# Minibinder mutations against a Nocardia AMP-binding enzyme

The target is an AMP-binding enzyme from Nocardia, possibly a single domain of it.

Target sequence: MAWTKSGELEYLGRTDFQVKLRGLRIELGEIEAALSAQPGVAQSVVVVRSDLHAGDQLVGYVVAGSDASVDVAAVRAGLSAVLPGYMVPAAIVV

Starting binder sequence: SPLTLREIKDRGFPRFFDWVEILRRLSETRPVYEVRARSRESGRVQDGVLLLILERGIVTATFIAEQDGRGISVRITFPADDPDRPTVEMRESQ

Predicted complex (target, then binder):
């Protein structure tokens, strides 16, 4: 698969992606927006990963901005303030 | 000309990884992929996310994963019209 010349610009707007996790519909784009709003976060991606023992879990991957640092505990607290608990990723990786 | 996942996998990542495997695409509109890679330094296999951005003729490919409890990111940047001269950057965080 090849990507387009304007892929990063997302000229079609933001991509929203719904997953079903433990019977709940979750908009990954909403979680990504909340992550990207946190201090020091330049980009974020949220995925569902299967854990053999814990089942499906939300994982957030975060790209720090240039010369920025990301405090995972502060990010988690910020997400908890604006998202329902079931939408807060189990792991946040920087 | 557009880049393929194979070209990006083959050009920048061998400095840090023995191999990179694309597991699935994570977005219908963004070039974001779940990947599995073997670290050259540790020999460990890690799952992570690969993001591709094309902006102003520059391609940026960013791999993010967790290794031994810390975040690892590898960013590969090259001109879209001269992909044989990548600039590669690695960051670690905890």
């Amino acid at each position: 698969m090849a990507w387009t010349k304007s892929g990063e610009l997302e000229y079609l707007g933001r991509t929203d992606f719904q997953v079903k996790l433990r019977g709940l519909r979750i908009e990954l784009g909403e979680i990504e927006a909340a992550l990207s709003a946190q201090p020091g976060v330049a980009q974020s991606v949220v995925v569902v990963r299967s854990d053999l023992h814990a089942g499906d879990q939300l994982v957030g991957y975060v790209v720090a901005g240039s010369d920025a640092s990301v405090d995972v505990a502060a990010v988690r607290a910020g997400l908890s303030a604006v998202l329902p608990g079931y939408m807060v990723p189990a792991a946040i990786v920087v | 000309s557009p880049l393929t996942l194979r070209e990006i996998k083959d050009r920048g990542f061998p400095r840090f990884f023995d191999w990179v495997e694309i597991l699935r695409r994570l977005s219908e509109t963004r070039p974001v992929y779940e990947v599995r890679a073997r670290s050259r330094e540790s020999g460990r296999v890690q799952d992570g996310v690969l993001l591709l951005i094309l902006e102003r003729g520059i391609v940026t490919a960013t791999f993010i994963a967790e290794q031994d409890g810390r975040g690892i990111s590898v960013r590969i940047t090259f001109p879209a019209d001269d992909p044989d001269r990548p600039t590669v950057e690695m960051r670690e965080s905890q």

All structures and effects on binding described here are computed predictions, plausible but not measured.

## 1. V49Y

V49Y, in the binder's third strand, was predicted to be deleterious. Neither the starting design nor this mutant could be placed reliably on the target, so no contacts explain the result. The starting design remained the template.

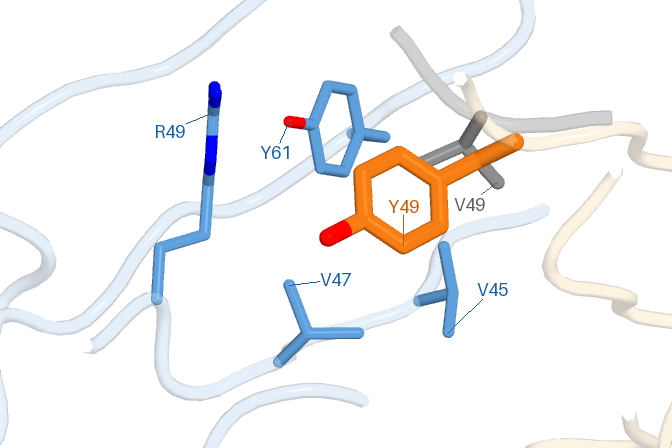
V49Y near target Val45, Val47, Arg49 and Tyr61, with the old side chain in gray, the new one in orange and target residues in blue. Throughout, dashed lines are the polar contacts of just the one model drawn; the discussion ignores those that don't recur across predictions.

## 2. E28R

With E28R, in a binder loop, predicted binding was stronger. A credible complex now emerged, in which Arg28 lay against target Thr15 and Asp16 and made a backbone hydrogen bond to Asp16. Replacing a negative charge with a positive one probably suited the neighborhood of that aspartate. This mutant became the template.

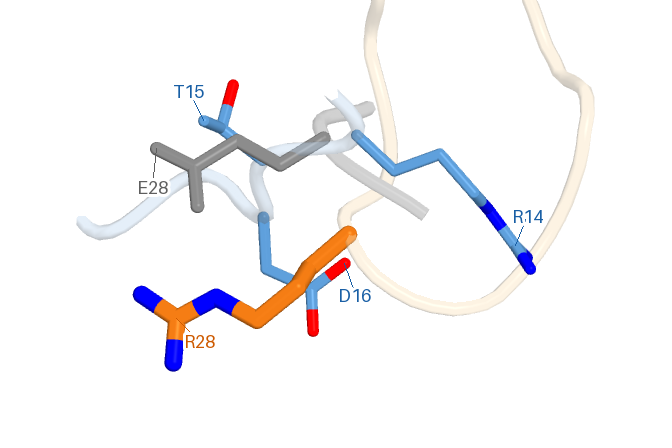
E28R with target Arg14, Thr15 and Asp16.

## 3. I64L

I64L, in the fourth strand, was predicted to be neutral. Ile64 had rested on target Tyr61, Val63 and Val93, whereas Leu64 touched only Tyr61 as the binder shifted. The lost contacts carried no evident cost, perhaps because leucine still offered a similar hydrophobic side chain. The template kept Ile64.

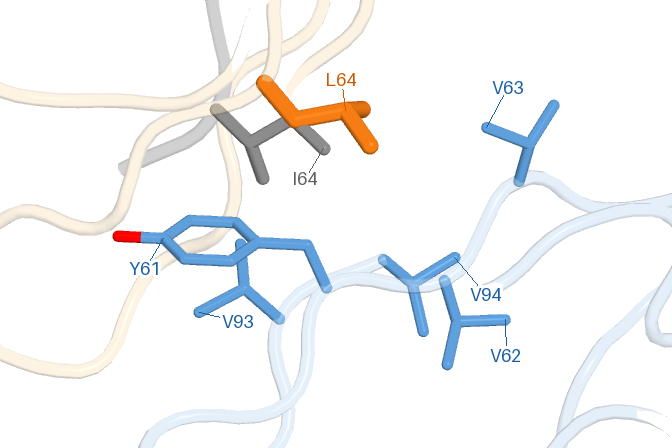
I64L with target Tyr61, Val62, Val63, Val93 and Val94.

## 4. T29Q

The loop mutant T29Q was expected to be a weaker binder. Thr29 had formed a backbone hydrogen bond with target Asp16, but with Gln29 the binding mode became uncertain. The short, branched threonine may have held the loop in a shape suited to that bond, and it was retained.

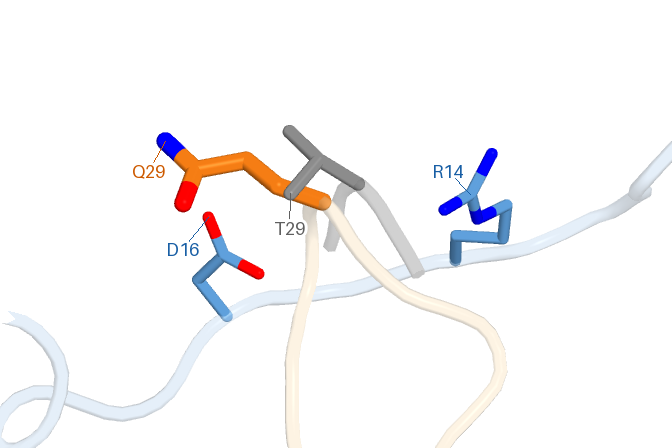
T29Q laid onto the template's pose, with target Arg14 and Asp16.

## 5. A80L

A80L, in another loop, was predicted to be damaging. Ala80 had made a backbone hydrogen bond to target Trp3, while the mutant had no dependable placement. A larger side chain may have hindered the close approach that this bond required. Alanine stayed in the template.

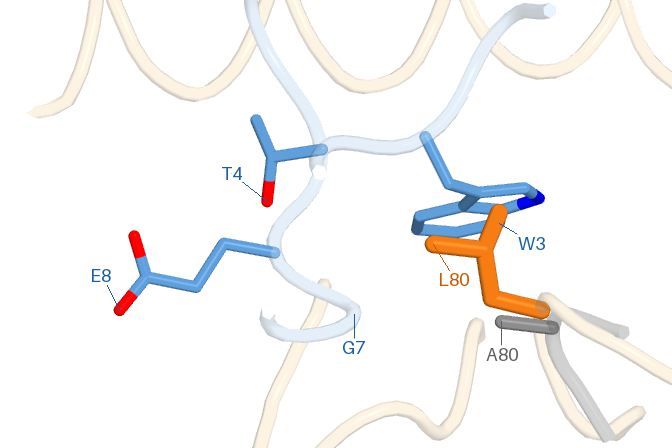
A80L laid onto the template's pose, with target Trp3, Thr4, Gly7 and Glu8.

## 6. L26E

Predicted binding was weaker with the loop mutation L26E. Leu26 had packed against target Val47, and with glutamate there the model found no convincing complex. A carboxylate is costly to remove from water and gains little beside a valine, which probably accounted for the loss. The mutation was dropped.

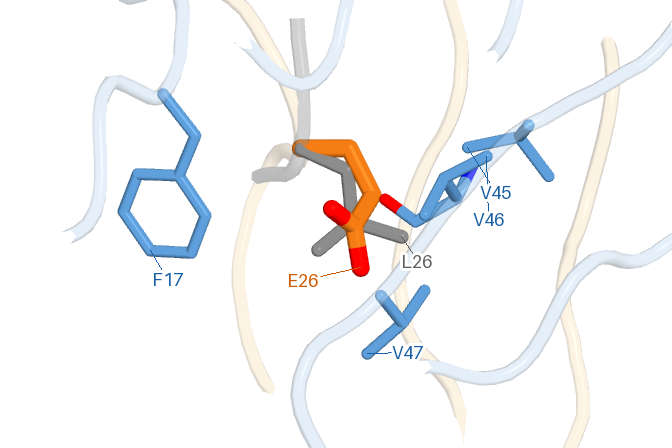
L26E laid onto the template's pose, with target Phe17, Val45, Val46 and Val47.

## 7. R24W

R24W, in the first strand, was predicted to be deleterious. Arg24 had only grazed target Val47 and Val48, and the tryptophan mutant could not be positioned with confidence. Such light contacts explain little, although a rigid indole may have fitted less easily than a flexible arginine. The template was unchanged.

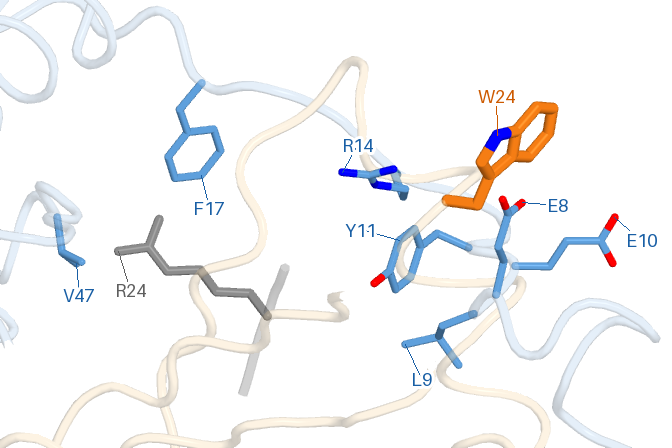
R24W laid onto the template's pose, with target residues including Tyr11, Arg14, Phe17 and Val47.

## 8. I53L

I53L, in the third strand, gave an expected weaker binder. Ile53 had leaned on target Gln43, whereas Leu53 left the complex poorly defined. The two side chains are equal in size, so shape or isoleucine's greater preference for strands may have mattered. Ile53 was kept.

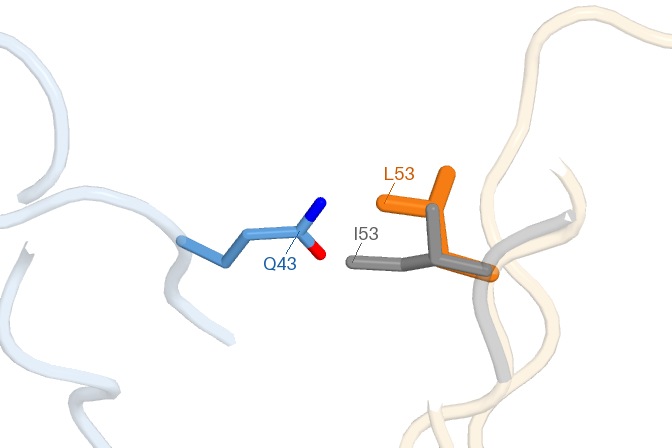
I53L laid onto the template's pose, with target Gln43.

## 9. L51F

L51F, also in the third strand, was predicted to be highly beneficial. Leu51 had reached only target Val63, but Phe51 spread across Gln43, Ser44, Val45, Tyr61 and Val63. The broad, flat ring probably covered this largely hydrophobic face of the target's sheet better than leucine could. The binder also repositioned, and its Glu34 gained a salt bridge with target Arg49. The mutant became the new template.

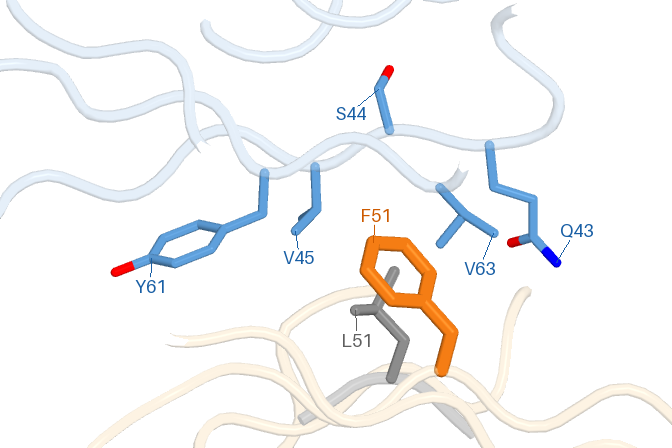
L51F with target Gln43, Ser44, Val45, Tyr61 and Val63.

## 10. T62V

T62V, in the fourth strand, was predicted to be advantageous. Both threonine and valine packed against target Val63. Exchanging a hydroxyl for a methyl group preserved the branched shape and presumably gave that valine a better nonpolar partner. The binder moved again, and its Ile53 lost contact with target Gln43. Val62 joined Arg28 and Phe51 in the template.

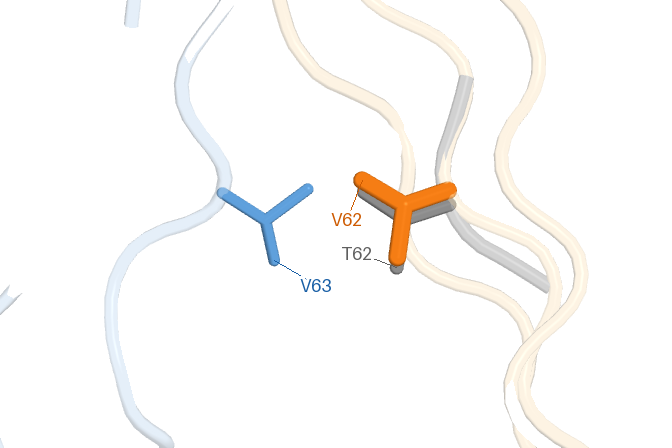
T62V with target Val63.

## 11. I64L

Tried on the updated template, I64L was predicted to be tolerated, with no clear gain. Ile64 had contacted target Tyr61, Val63, Val93 and Val94, while Leu64 met Tyr61, Val62 and Val94. The salt bridge from binder Arg30 to target Glu32 disappeared, as did hydrogen bonds from binder Arg75 and Ser93 to the backbones of target Ala64 and Val94, respectively. These losses did not register in the outcome, suggesting some latitude in this part of the interface. Isoleucine was again retained.

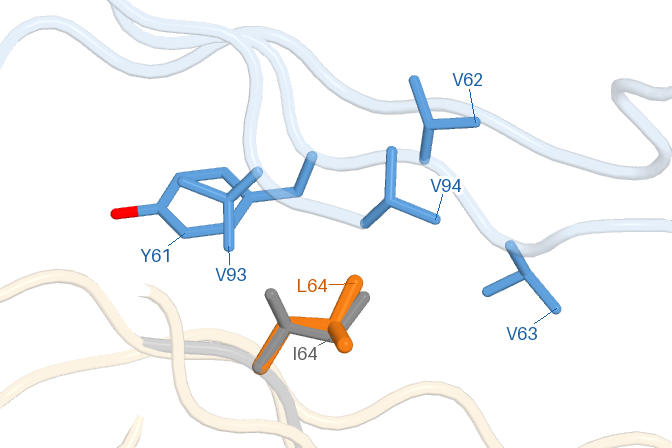
I64L with the template laid onto the mutant's pose, showing target Tyr61, Val62, Val63, Val93 and Val94.

## 12. P83I

Predicted binding was much weaker with the loop mutation P83I. Pro83 had no persistent contact with the target, yet its replacement left no reliable complex. The contacts do not explain this, but proline restricts the backbone and may have supported the binder's own structure. It remained in the template.

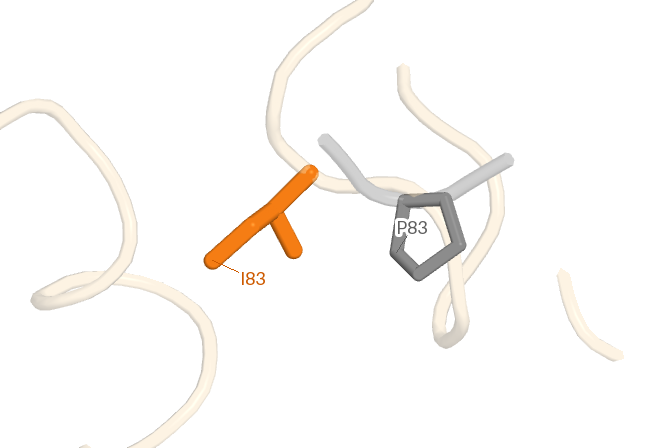
P83I laid onto the template's pose, with no target residue near enough to be drawn.

## 13. F13L

F13L, in the first helix, was predicted to be neutral. Neither side chain touched the target consistently, which may be why the smaller one was accommodated. The binder shifted and its Ile64 picked up target Val62, without a net benefit. The mutation was not carried forward.

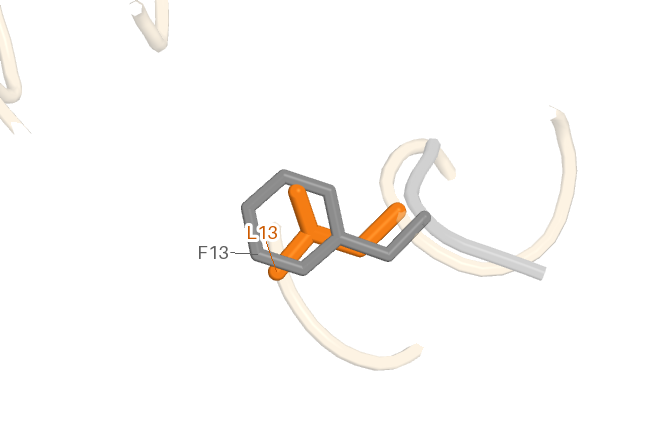
F13L with the template laid onto the mutant's pose and no target residue near enough to be drawn.

## 14. F51L

The reversion F51L was expected to be a much weaker binder. Leucine kept the contact with target Val63 but gave up Gln43, Ser44, Val45 and Tyr61. This mirrored the earlier gain and supported the inference that the ring's broad coverage mattered, even with Val62 present in the binder. The template kept Phe51.

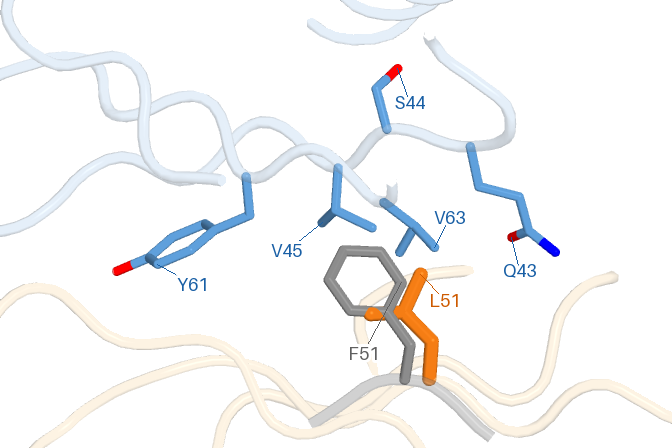
F51L with target Gln43, Ser44, Val45, Tyr61 and Val63.

## 15. L26W

L26W, in a loop, was predicted to be severely damaging. Leu26 had sat against target Val45 and Val47. Trp26 kept Val47 but exchanged Val45 for Arg14, while binder Ile53 regained target Gln43. Together with L26E, this suggested that the site suited a nonpolar side chain of moderate size, with the indole too bulky to settle on both valines. Leu26 was retained.

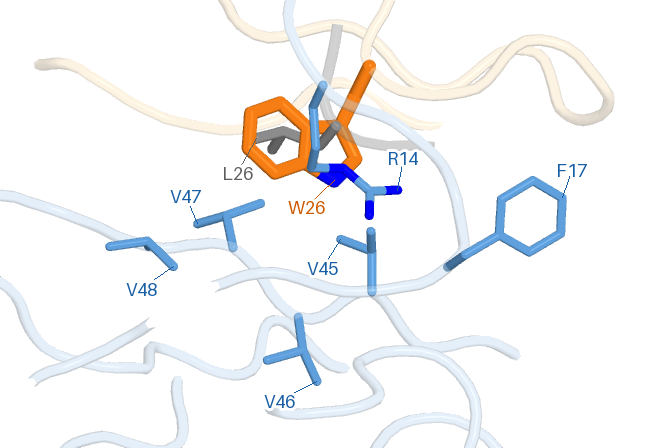
L26W with target Arg14, Phe17, Val45, Val46, Val47 and Val48.

## 16. Y33N

Y33N, in the second strand, was predicted to be strongly deleterious. Tyr33 had merely brushed target Leu9, yet the asparagine mutant had no trustworthy placement. That contact seems too slight to explain the loss. Asparagine is a poorer strand former and may have unsettled the binder's sheet, and the template kept tyrosine.

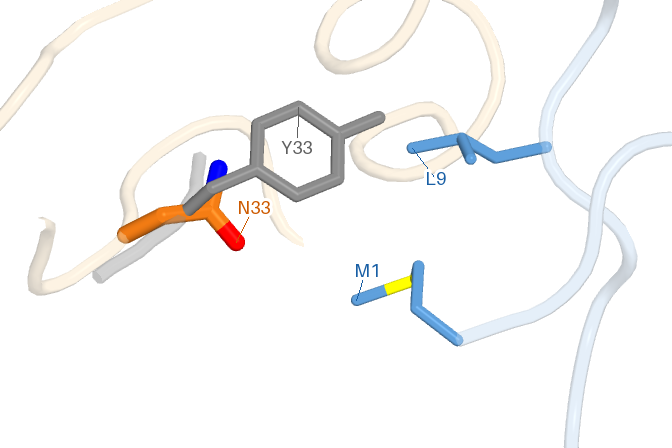
Y33N laid onto the template's pose, with target Met1 and Leu9.

## The final design

The best design carried E28R+L51F+T62V. It was expected to be a much stronger binder than the starting design, and its interface was modelled with confidence.

Final binder sequence: SPLTLREIKDRGFPRFFDWVEILRRLSRTRPVYEVRARSRESGRVQDGVLFLILERGIVTAVFIAEQDGRGISVRITFPADDPDRPTVEMRESQ

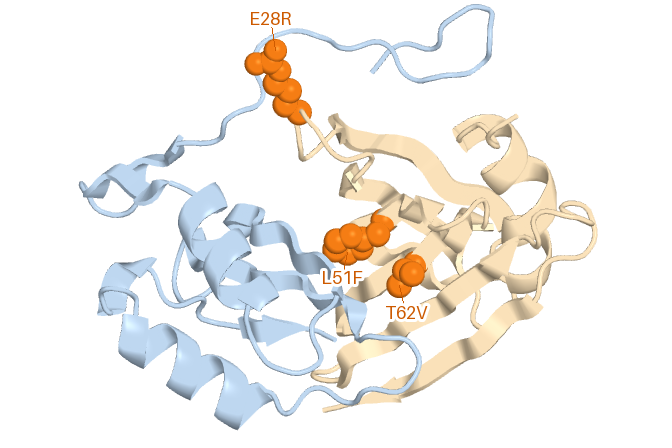
The final complex, with the target in pale blue, the binder in pale orange and the side chains that differ from the start as orange spheres.

## What the predictions favor against this target

The predictions favored hydrophobic coverage of the target's sheet around Val45, Val47, Tyr61 and Val63. The best-supported requirement was phenylalanine rather than leucine at binder position 51, seen in both directions. Around it, the binder did best with leucine at 26 against target Val45 and Val47, and valine rather than threonine at 62 against target Val63. Position 64 accepted isoleucine or leucine. Binder Val32 and Val49 also lay on target Val45, while binder Leu5 met target Trp3 and Leu9.

Polar contacts surrounded this patch. Arginine was preferred to glutamate at binder position 28, although its partners changed: in the final model it packed against and hydrogen-bonded to target Tyr11. Binder Arg30 and Glu34 formed salt bridges with target Glu32 and Arg49, respectively. Neither was mutated, and the Arg30 bridge was lost in one mutant without a predicted penalty.

The predictions argued against a negative charge or a bulky indole at binder position 26, and against treating size as a benefit in itself, since tryptophan at 24, tyrosine at 49 and leucine at 80 all fared worse on early templates. They also favored keeping binder Thr29 and Ile53, each tested in an earlier pose, and Tyr33 and Pro83, whose replacement was costly despite little or no contact with the target.